The target was the molybdenum ABC transporter ATP-binding protein from Alphaproteobacteria.

Target sequence: MTDQTIAVAAVRFAAGEHIDDLLESVARAVGARGFRVAGYLQRETPDGPGCCGVTYLEDLAGGARTRLSQPLGAGARGCRLDPQALAEAACRLEATIGPRTDLVVLNRFGKAEADGHGFRDVIAAACELGVPVLTAVREPYRPVWNAFTDGLGALLSPEPAGVARWALDTVRARRSPRAA

Starting minibinder sequence: MRREISPAAYEDLRQLLEQRAERRGVPIDDPPDMSAEEVIAILESFGPTELQRRYLRRLRRALA

In silico complex, binder last:
Amino acid sequence: MTDQTIAVAAVRFAAGEHIDDLLESVARAVGARGFRVAGYLQRETPDGPGCCGVTYLEDLAGGARTRLSQPLGAGARGCRLDPQALAEAACRLEATIGPRTDLVVLNRFGKAEADGHGFRDVIAAACELGVPVLTAVREPYRPVWNAFTDGLGALLSPEPAGVARWALDTVRARRSPRAA
Amino acid sequence: MRREISPAAYEDLRQLLEQRAERRGVPIDDPPDMSAEEVIAILESFGPTELQRRYLRRLRRALA
Repeated sequence: MTDQTIAVAAVRFAAGEHIDDLLESVARAVGARGFRVAGYLQRETPDGPGCCGVTYLEDLAGGARTRLSQPLGAGARGCRLDPQALAEAACRLEATIGPRTDLVVLNRFGKAEADGHGFRDVIAAACELGVPVLTAVREPYRPVWNAFTDGLGALLSPEPAGVARWALDTVRARRSPRAA
Repeated sequence: MRREISPAAYEDLRQLLEQRAERRGVPIDDPPDMSAEEVIAILESFGPTELQRRYLRRLRRALA
């Protein structure tokens, strides 16, 4: 298989489903086969007596973490993601991916992307490089995903075996030498 | 010597063309042997999205 096909997919999931474990298991399965996986996983940790935990992006290329959540102050409910931290993480990833990257895994495609930011530029750069992308989209953001990909993306069920199969088939097809 | 795109990529291009033409209300005269370059040029004239532009640019490099 060549780099002439597009391989951009999102796992659709509902509120309360644990998509981060699924994405991690797929990234590990691909990495265990010697392929280079770039991108981010989302991590949540408790933050003491506050009203919400802390959200981090964990870099798949070494485990470095970047805090994404910011406190909303006294009386606020929930935590807001830090748009500047997300933009900086996206810029770093875009600068890192290249022709030797086998798969890009992005923790979410959601509100930042609906606003025109987030990982949109990373996905576009990967597409131009022929590098497959796997992300996750909550059900309310499916229309944003559909508009962004507009005939070029796939939606996958949140089933670990099926997603892993898609990822491995896609990466192998891109990297496989062809016998004459 | 001219490079070609794979049959799978050509099928993807034709499906995208059909979707975009349908959305614009433009019938595609259906010459069954339209070249990849012709399909790409038509898609480019339809005002492609950023993701589509990146994909089409990659395919043009493969055809060059």

All structures and outcomes here are computational predictions, and none was measured in an assay.

## Design 1

With Q19→E, R23→K and Y55→A, the predicted interface was far worse than that of the starting design. In binder helix 1, Q19 had grazed target G151 and R23 had formed a salt bridge with target D150. In helix 3, Y55 had lain against target T5, I6 and L152 and hydrogen-bonded to the backbone of target Q4. Removing its ring with nothing to compensate may have left a gap, but the variant could not be placed reliably and no mutation was isolated.

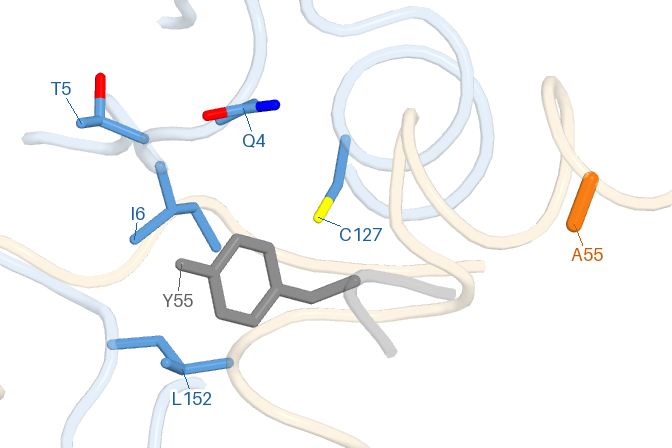
Y55→A overlaid on the earlier pose near target Q4, T5, I6 and L152, with the old side chain gray, the new one orange and target residues blue. The close-ups each come from a single predicted structure, whose polar contacts are dashed; the description keeps to bonds found in a majority of the models.

## Design 2

In silico, R20→Q raised affinity for the target. The arginine, in helix 1, had only brushed target D150, whereas glutamine hydrogen-bonded to both its side chain and its backbone. The shorter amide probably fitted this loop better, despite lacking a complementary charge. Binder L16 and L51 gained packing against target L152 and A124, respectively, while binder Y55 lost its contacts with target Q4 and T5. The mutation was carried forward.

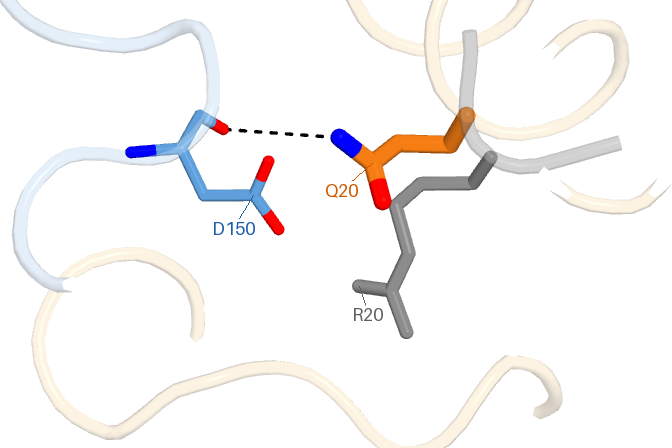
R20→Q beside target D150.

## Design 3

Y55→M greatly weakened predicted binding relative to design 2. Methionine kept the contact with target I6 and reached T5, but lost L152. Binder L51 also lost target L152, and binder I5 and A9 lost target Q4, although binder R58 gained target L129. The flexible thioether apparently could not support the surrounding packing as the ring had.

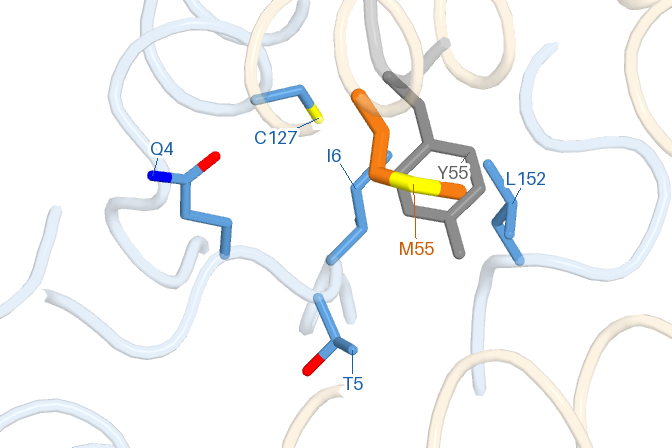
Y55→M among target Q4, T5, I6, C127 and L152.

## Design 4

Engineered into the best design so far, E4→I and Q52→S sharply loosened modelled binding. Binder E4, in a loop, had made only marginal contact with target Q4. Q52, in helix 3, had hydrogen-bonded to the side chain and backbone of target D150 and rested on target L152. Serine was plausibly too short to do the same, but the binding geometry was uncertain and the mutations were not tested separately.

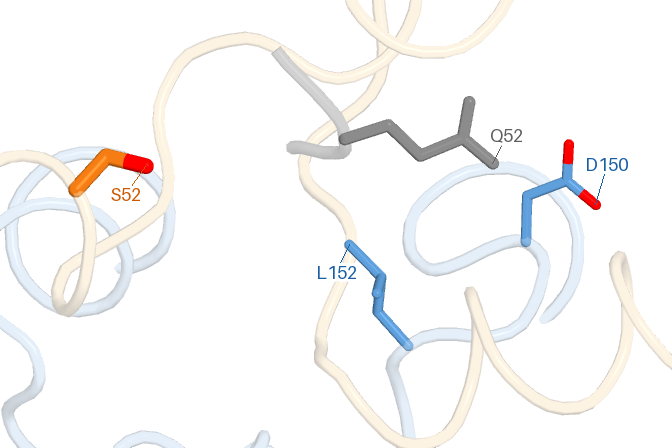
Q52→S overlaid on the earlier pose, with target D150 and L152.

## Design 5

The computed interface for L51→E, R54→K and L59→P was much poorer than that of the best design so far. All three lay in helix 3. L51 had occupied a largely nonpolar patch formed by target I123, A124, C127, F148, T149 and L152. R54 had contacted target A124 and formed a salt bridge with target E128, and L59 had leaned on target Q4. No dependable pose emerged. Burying a carboxylate or distorting the helix with proline could each account for the loss.

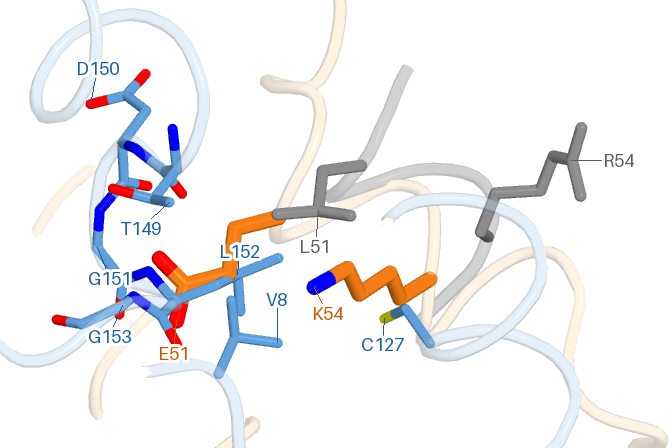
L51→E and R54→K superimposed on the earlier pose, near target C127, T149, D150 and L152.

## Design 6

Q20→N and R61→L were predicted to lower affinity substantially. Asparagine, one methylene shorter than glutamine, lost both hydrogen bonds to target D150. In helix 3, R61 had bound target E128 through a salt bridge and a hydrogen bond to its backbone, whereas leucine made no stable contact. Binder Q52 gained packing against target D150, and binder Y55 regained its bond to the target Q4 backbone. These gains seemingly failed to offset the polar losses, whose separate costs were unresolved.

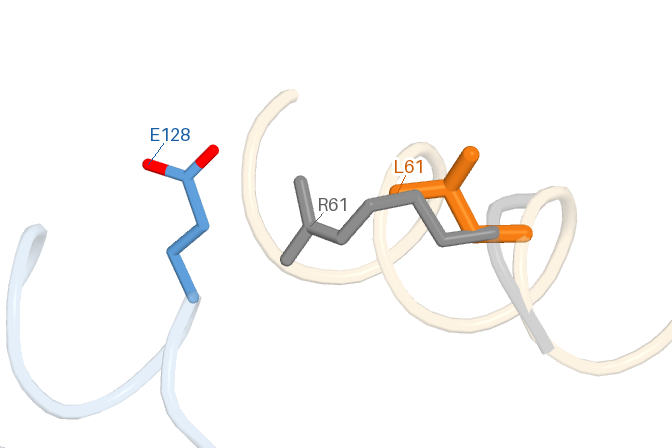
R61→L beside target E128.

## Design 7

Together, I5→Q, Q20→R and L51→H severely weakened computed binding. Binder loop residue I5 had packed against target Q4, and Q20→R reversed the gain of design 2. Arginine at position 20 had been compatible with the starting complex, so it seemed unlikely to explain alone why this variant lacked a reliable pose. A polar histidine in the leucine's site, among target I123, F148 and L152, was a plausible contributor.

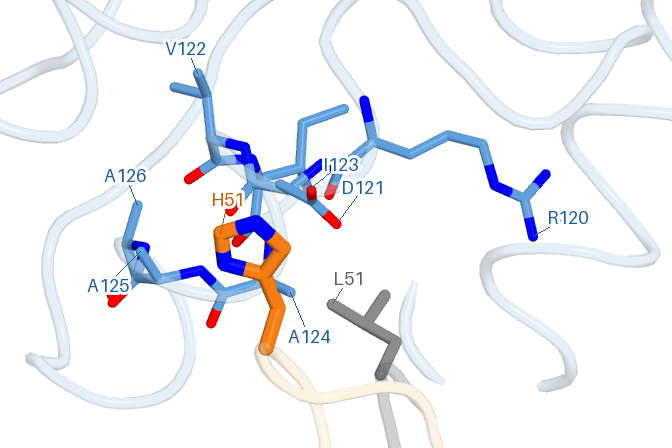
L51→H laid onto the earlier pose, alongside target residues R120 to A126.

## Design 8

Introducing A8→L, L16→Q and R58→K into the best design so far greatly loosened predicted binding. In helix 1, A8 had made no persistent contact, while L16 had covered target G151 and L152. In helix 3, R58 had lain along target E128 and G130 and hydrogen-bonded to the backbone of target C127. Losing the nonpolar cover or the arginine's reach may have mattered, but the complex was too uncertain to show which.

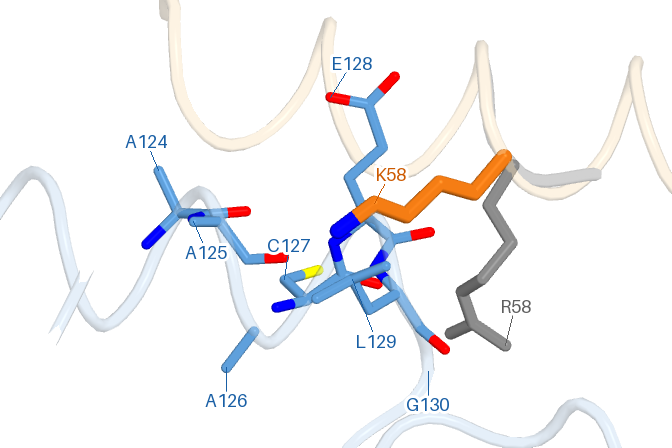
R58→K overlaid on the earlier pose, with target residues A124 to G130.

## Design 9

With I5→L and D12→Q, the predicted interface was better than that of design 2. Leucine preserved the loop's packing against target Q4. In helix 1, D12 had only skimmed target T5 and I6, whereas glutamine packed against both and hydrogen-bonded to the I6 backbone. A longer, neutral side chain able to donate a hydrogen bond may have suited this segment, although the leucine could also have contributed. Binder R58 lost its bond to the target C127 backbone. Both mutations were retained.

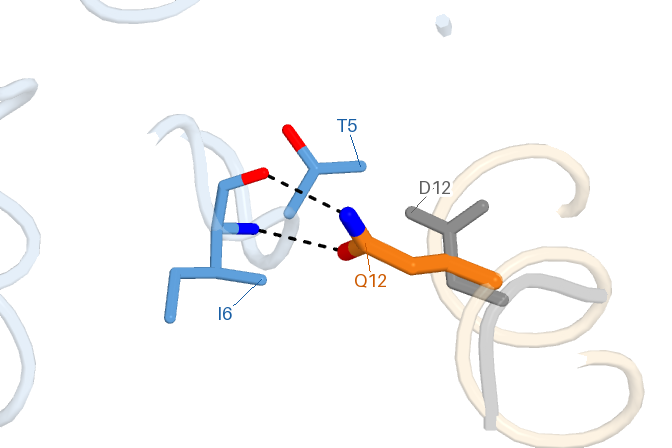
D12→Q next to target T5 and I6.

## Design 10

In silico, Q12→R and R61→A lowered affinity relative to design 9. Arginine at position 12 hydrogen-bonded to the backbones of target I6 and L152 but gave up the packing against T5 and I6. Alanine at position 61 removed a salt bridge to target E128. Binder R58 recovered its bond to target C127, while binder L51 lost target A124. The lost packing and charge pairing presumably outweighed the added hydrogen bonds.

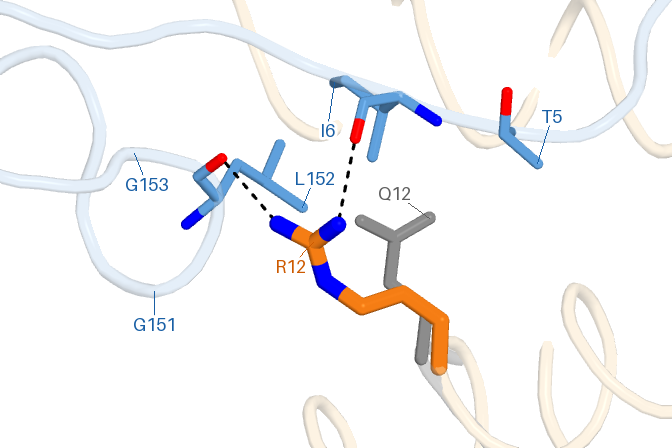
Q12→R with target T5, I6, G151, L152 and G153.

## Design 11

L59→W weakened modelled binding. Leucine had rested on target Q4, whereas tryptophan hydrogen-bonded to that residue's backbone and reached target I6. Binder A9 gained contact with target T5, and binder Q15 with target G151 and L152. However, binder L5 lost target Q4, binder L16 lost target G151, and binder Q20 lost its bond to the target D150 backbone. The indole may have been hard to accommodate one helical turn from the bulky binder Y55.

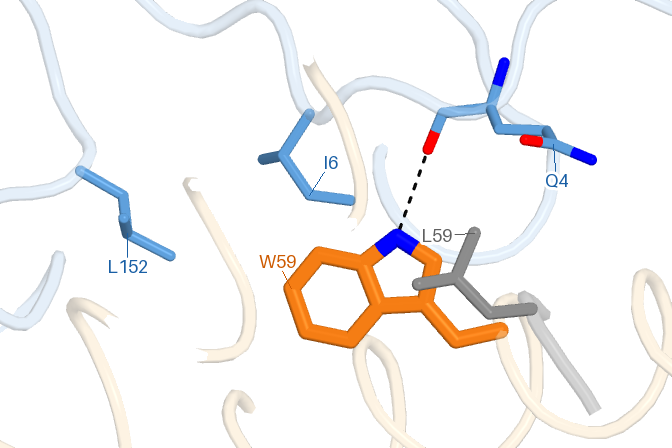
L59→W near target Q4, I6 and L152.

## Design 12

Engineered into the best design so far, D33→E left predicted binding about the same. Neither acid made a lasting target contact from this binder loop, consistent with an extra methylene having little effect. The mutation was not kept.

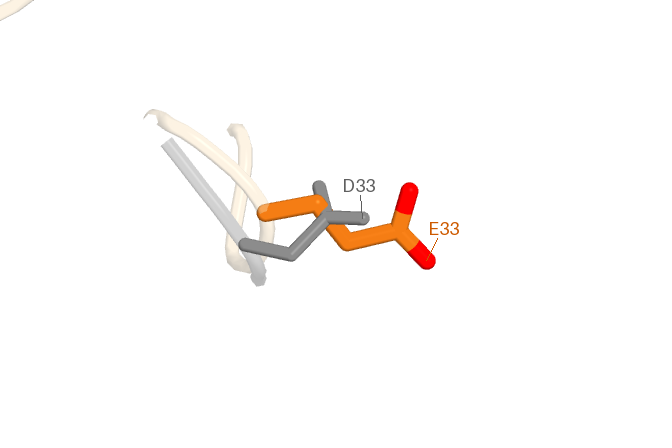
D33→E, with no target residue close enough to be drawn.

## Design 13

The computed interface for Q19→E and D30→G was roughly equal to that of the best design so far. Binder Q19 had lightly touched target D150 and G151, and glutamate grazed only G151. Binder loop position 30 had no steady contact before or after. This tolerance suggested that Q19→E had not been the main cause of the loss in design 1. Neither mutation was retained.

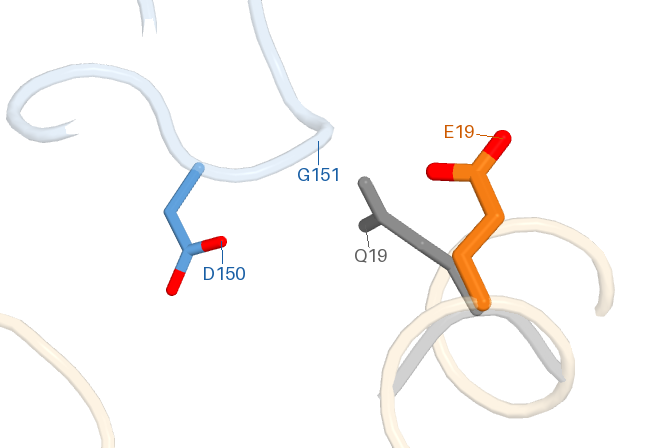
Q19→E beside target D150 and G151.

## Design 14

A8→G, Y55→A and L59→W were predicted to raise affinity over design 9. Binder position 8 remained in marginal contact with target T5. A55 still packed against target I6 and L152, and W59 again contacted target I6 and hydrogen-bonded to the target Q4 backbone. New hydrogen bonds joined binder S6 to target D3 and Q4, and the binder A9 backbone to target T5. Binder L5 lost target Q4, binder L16 lost target L152, and binder Q20 lost its bond to the target D150 backbone.

Y55→A had featured in the unfavorable design 1, and L59→W alone had been detrimental. One interpretation was that alanine made room for the indole, which in turn replaced the lost aromatic bulk, although a contribution from glycine could not be excluded. All three mutations were carried forward.

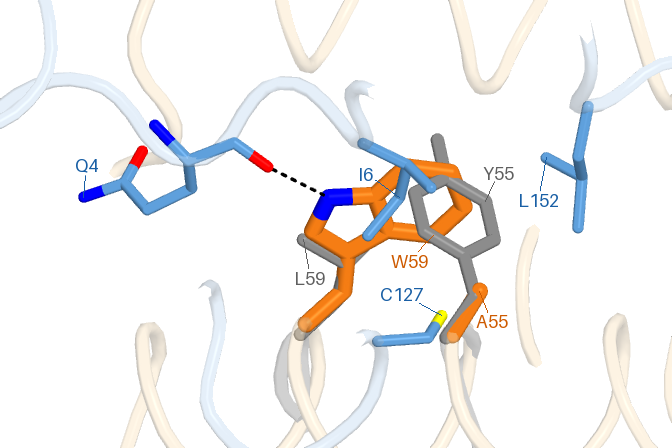
Y55→A and L59→W with target Q4, I6, C127 and L152.

## Design 15

Q15→R left modelled binding essentially unchanged from design 14. Neither side chain engaged the target consistently from this helix 1 position, so the added charge apparently found no partner. The mutation was not adopted.

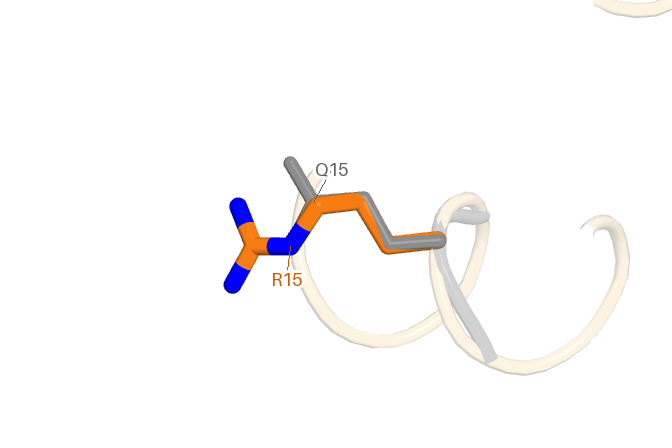
Q15→R, with no target residue within drawing distance.

## Design 16

Added to the best design so far, Q19→N, E50→W and R58→S loosened predicted binding by a large margin. Binder position 19 stayed peripheral. In helix 3, E50 had scarcely reached target A124, whereas tryptophan spread over target R120, D121, A124 and F148. R58 had spanned target E128, L129 and G130 and bonded to the L129 backbone, but serine contacted only E128, bonding to its backbone. Despite new packing by binder S6 and L16, binder Q20 lost its hydrogen bond to target D150 and binder Q52 lost target L152. Either the shortened side chain at position 58 or a shift imposed by the tryptophan might have been responsible.

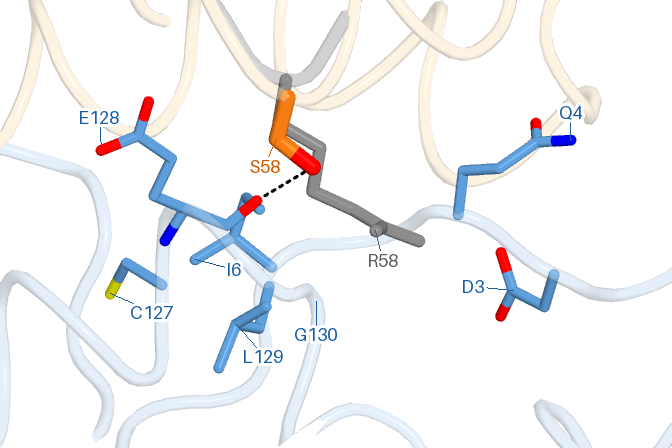
R58→S near target C127, E128, L129 and G130.

## Final design and target preferences

Design 14 was the best overall, with a confidently modelled interface and far better predicted binding than the start. It carried I5→L, A8→G, D12→Q, R20→Q, Y55→A and L59→W.

Final sequence: MRRELSPGAYEQLRQLLEQQAERRGVPIDDPPDMSAEEVIAILESFGPTELQRRALRRWRRALA

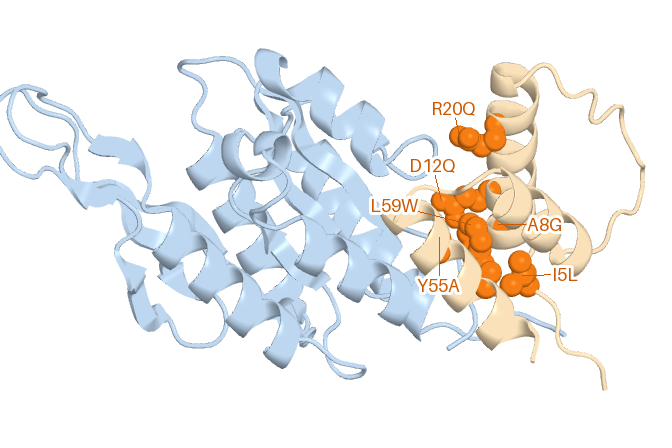
The final complex, with the target pale blue, the binder pale orange and side chains that differ from the start as orange spheres.

The predictions favored a nonpolar center flanked by polar contacts. Binder L51 filled the patch around target I123, F148 and L152. On one side, binder R54, R57 and R61 formed salt bridges with target E128, and binder R58 extended along target L129 and G130. On the other, binder Q20, Q52 and R23 engaged target D150, with glutamine at position 20 the only gain traced to a single mutation.

The target's N-terminal segment, D3 to I6, was best served by hydrogen bonds and packing from binder S6, A9, Q12 and W59. Binder positions 55 and 59 appeared to prefer one aromatic residue between them, since tryptophan was favored with A55 and G8 but not with Y55 and A8.

The predictions argued against methionine in place of Y55 and, on the weaker evidence of combined mutations, against polar residues at binder positions 16 and 51, shorter side chains at 20 and 52, proline in helix 3 and removal of the contacting arginines. Changes at peripheral binder positions 15, 19, 30 and 33 offered no predicted benefit.